User: The target is an ATP-dependent zinc protease from a Gammaproteobacteria bacterium: MASHLARRARPLPLLAFAICLPLAAADRKPTLGWVEEIRLEPWNLVVRAKLDTGARTSALSASAIERFERDGRPWVRFRIARDHAAPDGPTIAVEKPLEKHTKIKLRGTAKSADRPTVRLEFCLAGRRHDALFTLTDRSRFNYPVLLGRRFLAHVATIDPGNRMTSEPDCPAP

The starting binder is: QTEEDKRDDREFKRLKKRFKDLVKQLIDLGVYNPGYPPEGFKVLELDEAREYVEMAEERLAEVKAAQ

Computed backbone of the complex, before any changes:
């Protein structure tokens, strides 16, 4: 009546978890390069963004920035270049609610600048985001978009030795 | 003044010094550069200062490769 052998089964399937539960799966944060393409929605506009861990806030290059009121609420109108390398070329006219003014400390003086700040939707590395951007004229710089630490902290880790590692395409809603 | 702000001030001073050196090298190589900041690296956000230095470094590398 010694039919007790059976219980030595199933020892290892429970141990498989121990080997490969890396922190990366728990965080779900991709590693991205210090420059990536993003897609600004709803305009379907692909631009290069500097993923800048040295900057606190995000910025979007804009021209003709003008505040106005709509229904007693502050709004801002501005233009986005369709091709940042051709600042005299076609633009997209945009009107957005003014979310706030962001104070940016200016170096070399005791003064600060106030930047109008708007909320924008965009695709980065297969994921949709909605974030705040300060508006300023960046036509003299290489990148129309900076993504700062406030955005990046929960979105990605940054490889300073790599760039253009992702496609700016997201699945349809 | 916060510790992060003190570090940013130190970085700005370093960037300003580096920018002056890059401009001097470009001038010594006979390059006029009207795209540099209108006010000679004044009154900038820190990320703007970084980008001006990056652009000057890129320009210097281009000029040296061509000569």
């Amino acid at each position: 009546m010694a039919s007790h052998l059976a219980r030595r089964a199933r020892p290892l399937p429970l141990l498989a978890f121990a080997i490969c539960l890396p922190l990366a799966a728990a965080d779900r944060k991709p590693t991205l390069g210090w420059v990536e393409e993003i897609r600004l929605e709803p305009w379907n506009l692909v631009v290069r963004a500097k993923l800048d861990t040295g900057a606190r806030t995000s910025a979007l290059s804009a021209s003709a920035i003008e505040r106005f009121e709509r229904d007693g609420r502050p709004w801002v109108r501005f233009r986005i270049a369709r091709d940042h390398a051709a600042p005299d070329g076609p633009t997209i006219a945009v009107e957005k609610p003014l979310e706030k003014h962001t104070k940016i400390k200016l170096r070399g003086t005791a003064k600060s600048a106030d930047r109008p700040t708007v909320r924008l939707e965009f695709c980065l590395a297969g994921r949709r985001h909605d974030a705040l951007f300060t508006l300023t004229d960046r036509s003299r710089f290489n990148y129309p978009v900076l993504l700062g630490r406030r955005f990046l902290a929960h979105v990605a880790t940054i490889d300073p030795g790599n760039r253009m590692t992702s496609e700016p395409d997201c699945p349809a809603p | 003044q916060t510790e992060e702000d003190k570090r940013d001030d130190r970085e700005f001073k370093r960037l300003k010094k580096r920018f002056k050196d890059l401009v001097k090298q470009l001038i010594d190589l006979g390059v006029y550069n009207p795209g540099y900041p209108p006010e000679g690296f004044k009154v900038l956000e820190l990320d703007e200062a970084r980008e001006y230095v990056e652009m000057a470094e890129e320009r210097l590398a281009e000029v040296k490769a061509a000569q």

Advisor: All structures and binding effects here come from computation, not measurement.

User: The first step is D8N/R50N. The binder's Asp8, in helix 1, salt-bridges target Arg107, and its Arg50, in helix 2, hydrogen-bonds to the backbone of target Gly54. Characterise the outcome.

Advisor: Impaired binding is predicted, with no reliable placement on the target. Asparagine lacks aspartate's charge and arginine's reach, so either swap could be responsible.

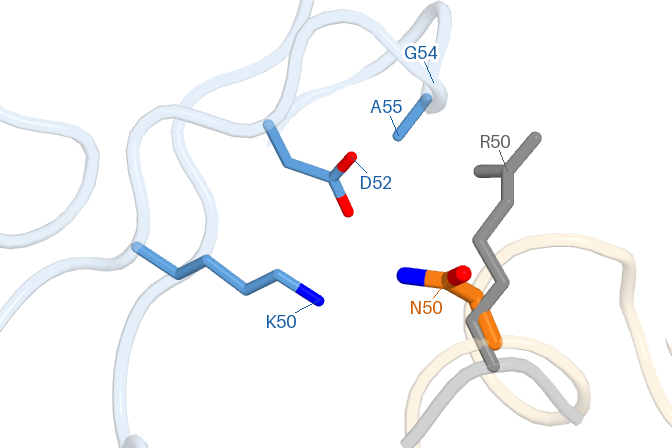
R50N near target Asp52 and Gly54, with the old side chain gray, the new orange and target residues blue. In every panel, a dashed line is a polar contact in that particular model; a bond that most other predictions lack is treated as absent in the text.

User: In helix 1, Glu4 pairs with target Arg56 and Arg149, and Phe12 rests against target Arg107 and Gly108. Say whether E4Y/F12W raises binding.

Advisor: It doesn't; it lowers predicted binding sharply, leaving the pose uncertain. Tyrosine cannot replace the charge pairs, and tryptophan may be too bulky.

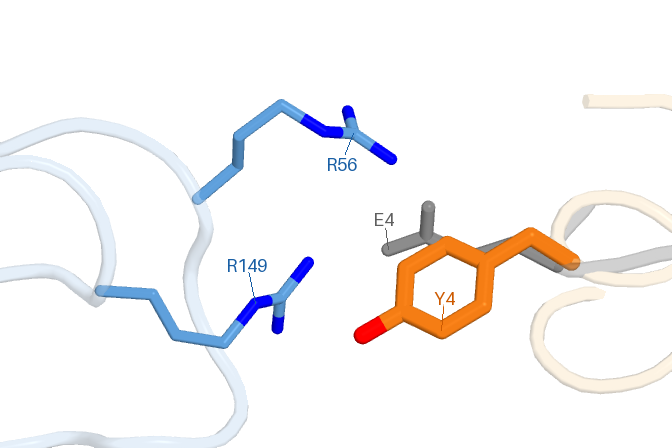
E4Y overlaid on the earlier pose, beside target Arg56 and Arg149.

User: In helix 2, Glu48 and Glu51 bridge to target Arg140 and Arg138 respectively, and both touch target Phe141. Is E48Q/E51R a stronger binder?

Advisor: No, it's predicted to be much weaker, without a dependable pose. Neutralising one acid and reversing the other probably clashes with this positive patch.

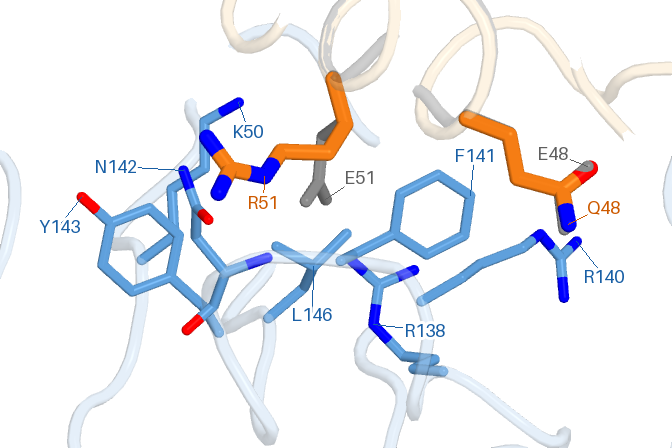
E48Q/E51R overlaid on the earlier pose, near target Arg138, Arg140 and Phe141.

User: In the loop, Leu44 shares a backbone hydrogen bond with target Arg107, and Glu45 contacts target Ile104 and Arg115. In helix 2, Leu46 grazes target Arg107 and Glu51 bridges to target Arg138. Is L44M/E45D/L46M/E51R harmful or helpful?

Advisor: Very harmful, apparently: the prediction finds no settled arrangement. The recurring charge reversal at 51 is a suspect, though not isolated.

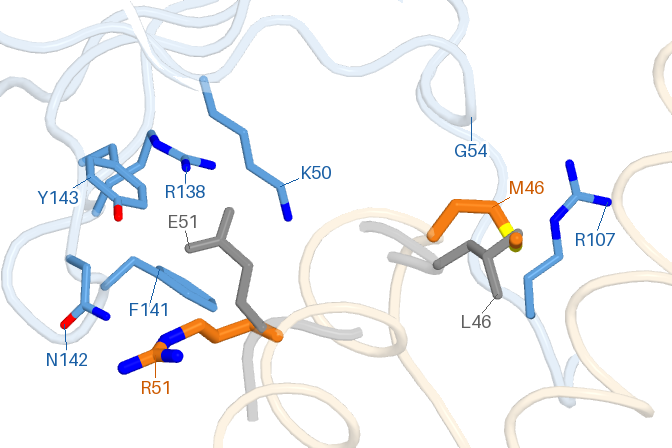
L46M and E51R with target Arg107, Arg138 and Phe141.

User: Characterise D9E/F41K/Y52L/A66K. Asp9 in helix 1 pairs with target Arg107; Tyr52 in helix 2 hydrogen-bonds to target Arg140 and touches target Phe141. Phe41 and Ala66 lack steady contacts.

Advisor: Essentially unchanged binding is predicted, so the starting binder remains the working design. Glu9 keeps the salt bridge, Leu52 still meets target Phe141, and Lys41 brushes target Arg140. The tyrosine's hydrogen bond seems dispensable.

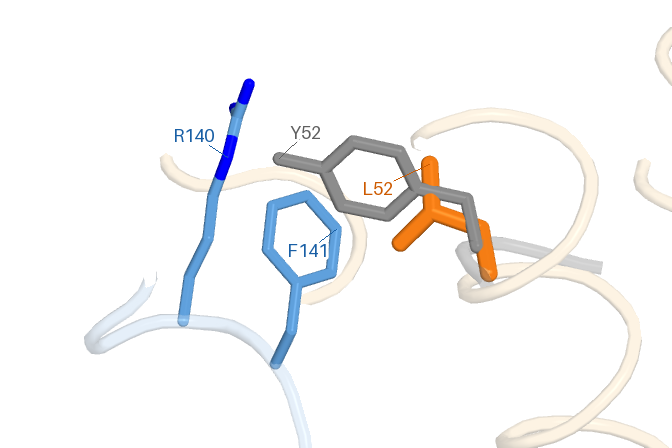
Y52L beside target Arg140 and Phe141.

User: Loop residues Tyr32 and Glu39 have no lasting target contact. Say whether Y32S/E39K raises binding.

Advisor: It does in the prediction, and this becomes the working design. Neither new residue engages the target, so contacts don't explain the gain.

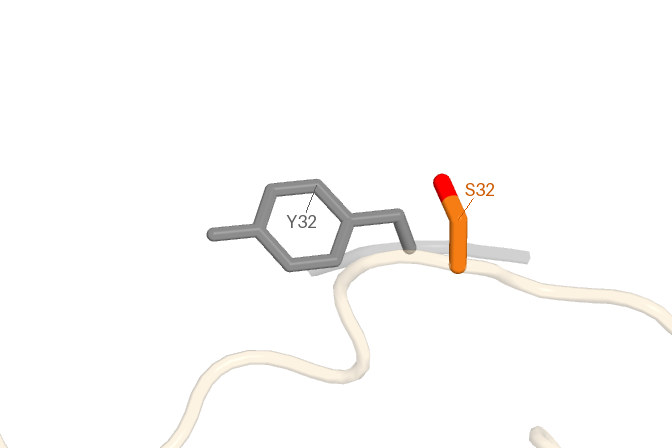
Y32S, with no target residue close enough to draw.

User: In helix 2, Asp47 lies against target Ala55 and Leu146, close to target Asp52, while Glu62 makes no steady contact. Is D47S/E62A a stronger binder?

Advisor: Yes, stronger as modelled, and both swaps stay. Ser47 only skims those neighbours, and the binder's Glu48 gains a bridge to target Arg115. Relieving repulsion between the aspartates is a plausible reason, though E62A may contribute.

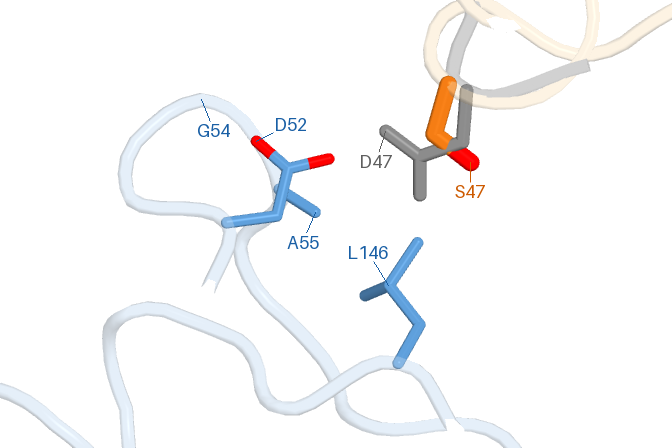
D47S near target Asp52, Ala55 and Leu146.

User: Is D21S/L26M/N33D/V43A harmful or helpful? Loop residue Val43 grazes target Leu106; Asp21 and Leu26 in helix 1 and Asn33 in the loop lack stable contacts.

Advisor: Helpful, the prediction suggests, so all four join the working design. Ala43 still grazes that leucine, and the binder's Glu51 now touches target Lys50, but the loop loses backbone hydrogen bonds to target Arg107 and Gly108. The contacts offer no clear explanation.

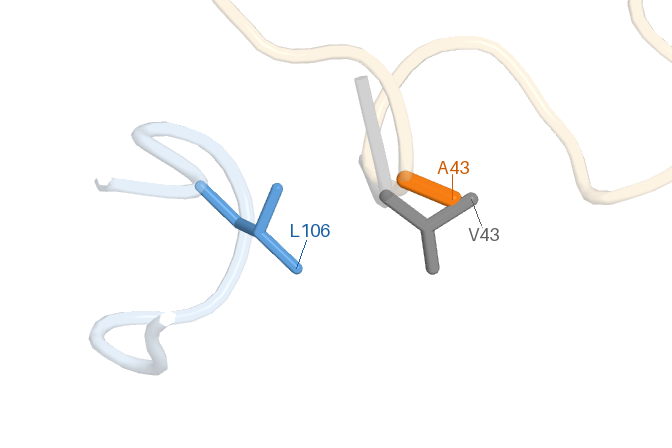
V43A beside target Leu106.

User: Characterise K42M/E48A/E51D/E54A. Loop residue Lys42 touches target Gly108 and Thr109. In helix 2, Glu48, Glu51 and Glu54 pair with target Arg115, Arg138 and Lys50 respectively.

Advisor: Severely impaired binding is predicted. Met42 forms a backbone hydrogen bond with target Gly108, and Asp51 bridges to both target Lys50 and Arg138. The alanines forfeit their salt bridges, however, which probably outweighs those gains.

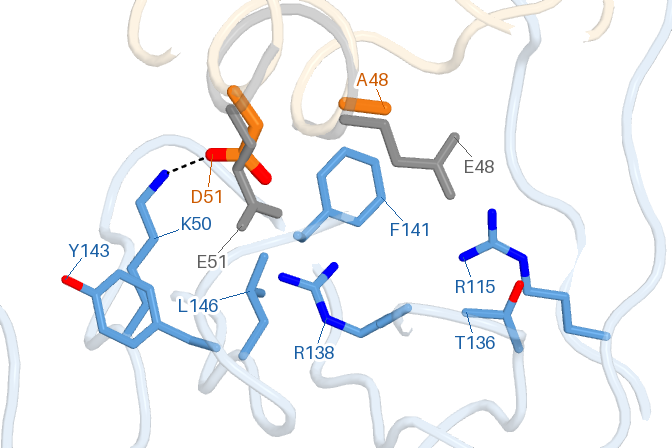
E48A/E51D among target Lys50, Arg115, Arg138 and Phe141.

User: Neither Tyr36 in the loop nor Arg59 in helix 2 holds a target contact. Say whether Y36E/R59K raises binding.

Advisor: It doesn't; computed binding is flat, and the swaps are dropped. Both positions remain out of contact, which may explain the tolerance.

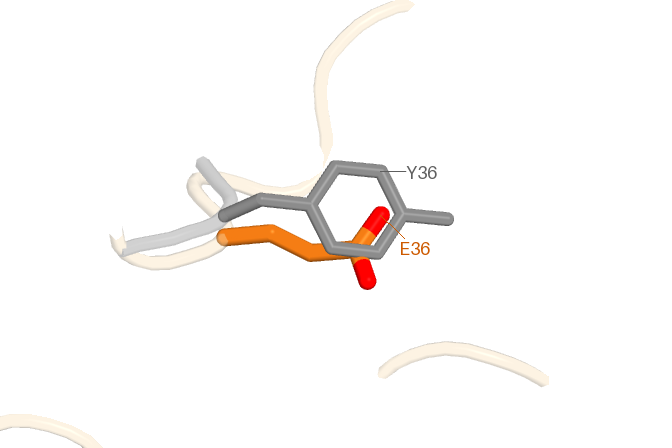
Y36E, with no target residue near enough to show.

User: Is E4W/D5Q/E54Q/M55H a stronger binder? Glu4 pairs with target Arg56 and Arg149, Asp5 with target Lys105 and Arg107, and Glu54 with target Lys50. Met55 in helix 2 lies against target Phe141 and Asn142.

Advisor: No, it's expected to be far weaker, and its placement is unclear. Stripping acids from both helices likely undermines their attraction to the target.

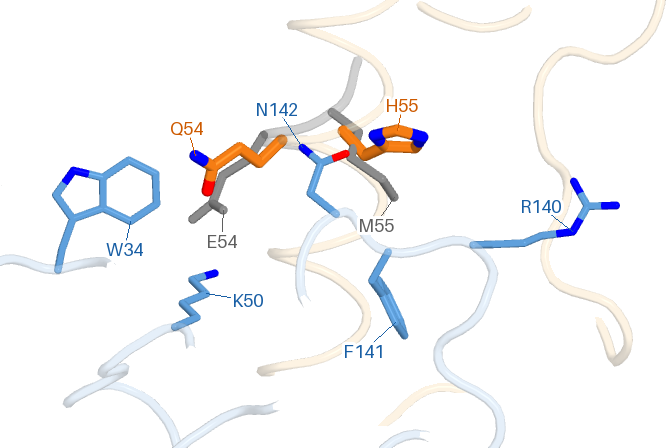
E54Q/M55H near target Lys50, Phe141 and Asn142.

User: Lys16 in helix 1, like Arg59, has no persistent contact. Is K16E/R59K harmful or helpful?

Advisor: Neither, by the prediction, so the working design stands. Neither replacement engages the target, suggesting that extra negative charge achieves little without a partner.

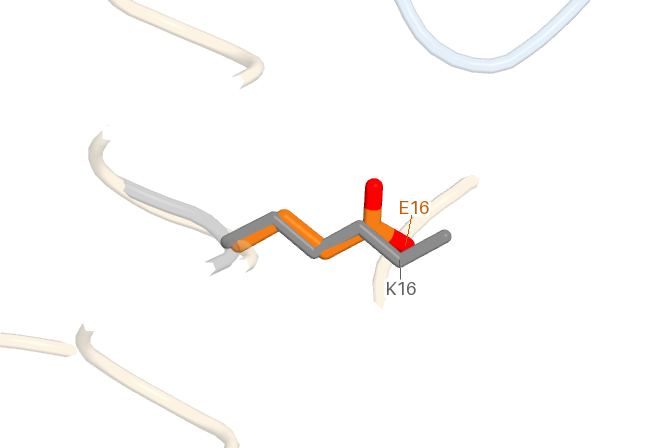
K16E, with no target residue within drawing range.

User: Characterise E48D/M55Q. Glu48 bridges to target Arg115, Met55 touches target Asn142, and both meet target Phe141.

Advisor: Impaired binding is predicted. Asp48 keeps its contacts and Gln55 adds hydrogen bonds to the target backbone at Arg140 and Asn142, while the binder's Glu51 slips off target Lys50. The shorter acid or the more polar residue may fit less well, but the contacts don't settle it.

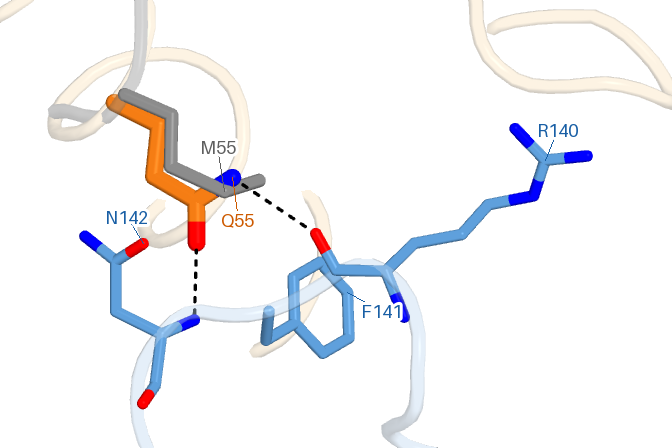
M55Q beside target Arg140, Phe141 and Asn142.

User: Say whether E4Q/E45R/R50E/E51Q raises binding. Glu4 pairs with target Arg56 and Arg149, Glu45 with target Arg115, and Glu51 with target Arg138; Arg50 bonds to target Gly54.

Advisor: It doesn't; modelled binding falls steeply, with no trustworthy pose. The acids' salt bridges become impossible, and Glu50 might repel target Asp52.

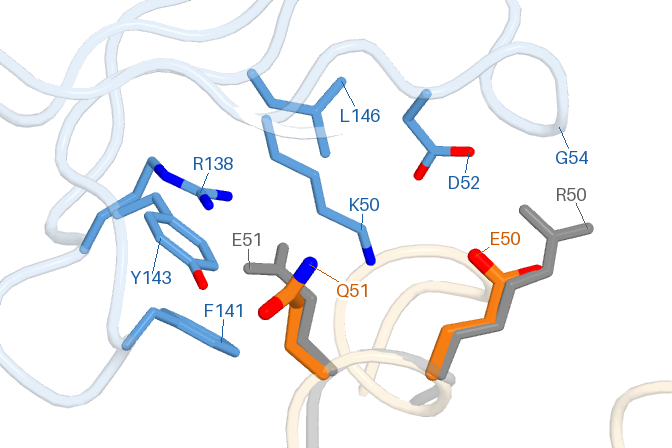
R50E/E51Q overlaid on the earlier pose, near target Asp52, Gly54 and Arg138.

User: Asp5 bridges to target Lys105 and Arg107, and Lys42 touches target Gly108 and Thr109. Is D5E/K42S a stronger binder?

Advisor: No, it's computed to be weaker. Ser42 gains a backbone hydrogen bond to target Gly108, but Glu5 loses both bridges despite keeping its charge. Side-chain length probably matters at 5, although K42S could share the cost.

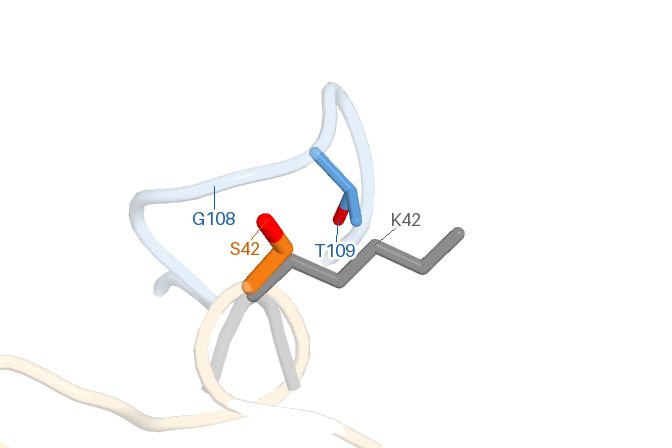
K42S beside target Gly108 and Thr109.

User: Glu48 contacts target Arg115 and Phe141, and Arg50 bonds to target Gly54. Is E48G/R50Q harmful or helpful?

Advisor: Very harmful, going by the prediction. The salt bridge and hydrogen bond vanish, and the binder's Met55 leaves target Phe141 and Asn142. Helix 2 seems to loosen, perhaps partly because glycine destabilises helices.

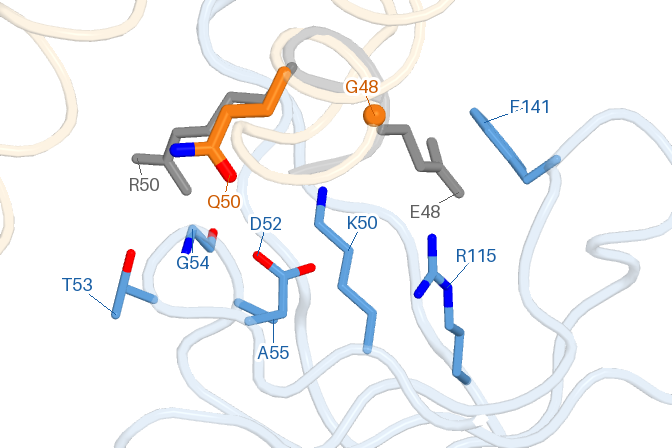
E48G/R50Q near target Gly54, Arg115 and Phe141.

User: Characterise P38I/A43E/E45M/R50A. In the loop, Pro38 touches target Arg140, Ala43 skims target Leu106, and Glu45 contacts target Ile104 and Arg115. Arg50 bonds to target Gly54.

Advisor: Greatly impaired binding is predicted. Glu43 still only skims, Met45 keeps the packing without the salt bridge, and Ile38 and Ala50 lose contact. The loop regains its backbone hydrogen bonds, but these apparently cannot compensate.

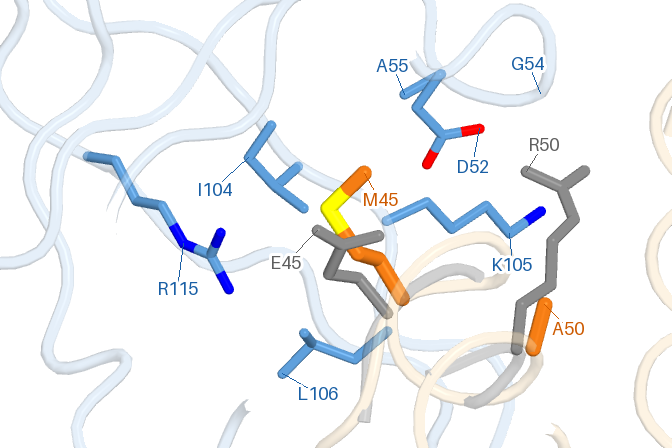
E45M/R50A near target Gly54, Ile104 and Arg115.

User: Asp8 pairs with target Arg107, and Glu51 with target Arg138. Say whether D8R/E51Q raises binding.

Advisor: It doesn't; predicted binding drops heavily and the pose is unresolved. Arg8 would face another arginine, and Gln51 has no charge to offer.

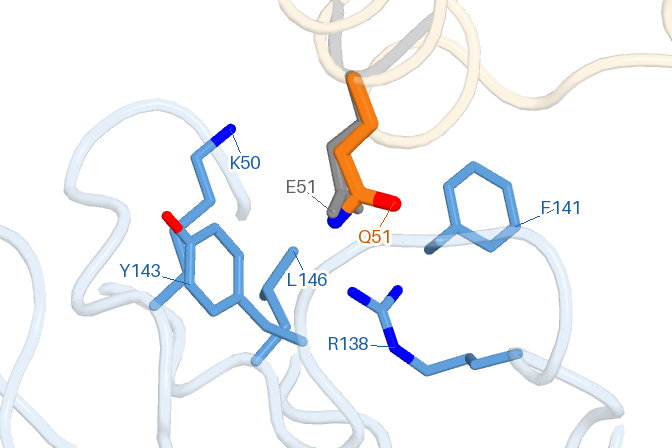
E51Q overlaid on the earlier pose, near target Lys50, Arg138 and Phe141.

User: Which design comes out best?

Advisor: The working design, carrying Y32S/E39K, D47S/E62A and D21S/L26M/N33D/V43A. It has a confidently modelled interface and is predicted to bind far better than the start: QTEEDKRDDREFKRLKKRFKSLVKQMIDLGVSDPGYPPKGFKALELSEAREYVEMAEERLAAVKAAQ

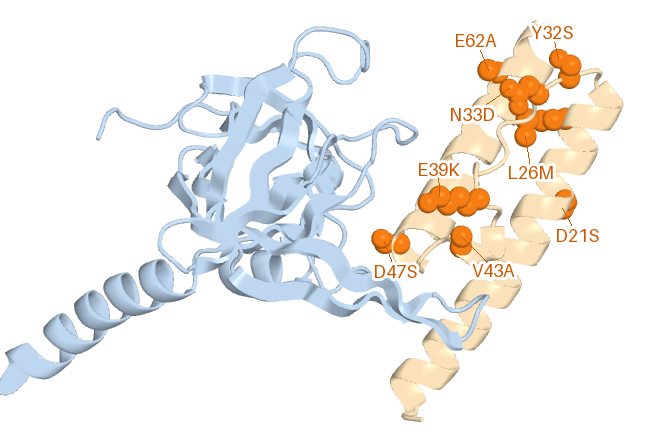
The final complex, target pale blue and binder pale orange, with changed side chains as orange spheres.

User: What does this target want from a binder?

Advisor: The predictions favor acids facing its positive residues. In helix 1, Glu4 meets target Arg56 and Arg149, while Asp5, Asp8 and an acid at 9 gather around target Arg107. Further along, Glu45 and Glu48 meet target Arg115, Glu51 meets target Arg138, and Glu54 meets target Lys50.

They also favor Arg50 reaching the target's Gly54 backbone, Phe12 against target Arg107 and Gly108, and hydrophobic bulk at 52 and 55 against target Phe141. A small neutral residue seems to suit 47, beside target Asp52.

Avoid neutralising or reversing the paired acids or replacing Arg50, and be wary of resizing the acids at 5 and 48. Extra backbone hydrogen bonds from the loop are no guarantee of better predicted binding. Since the swaps come in groups, each position's importance remains an inference.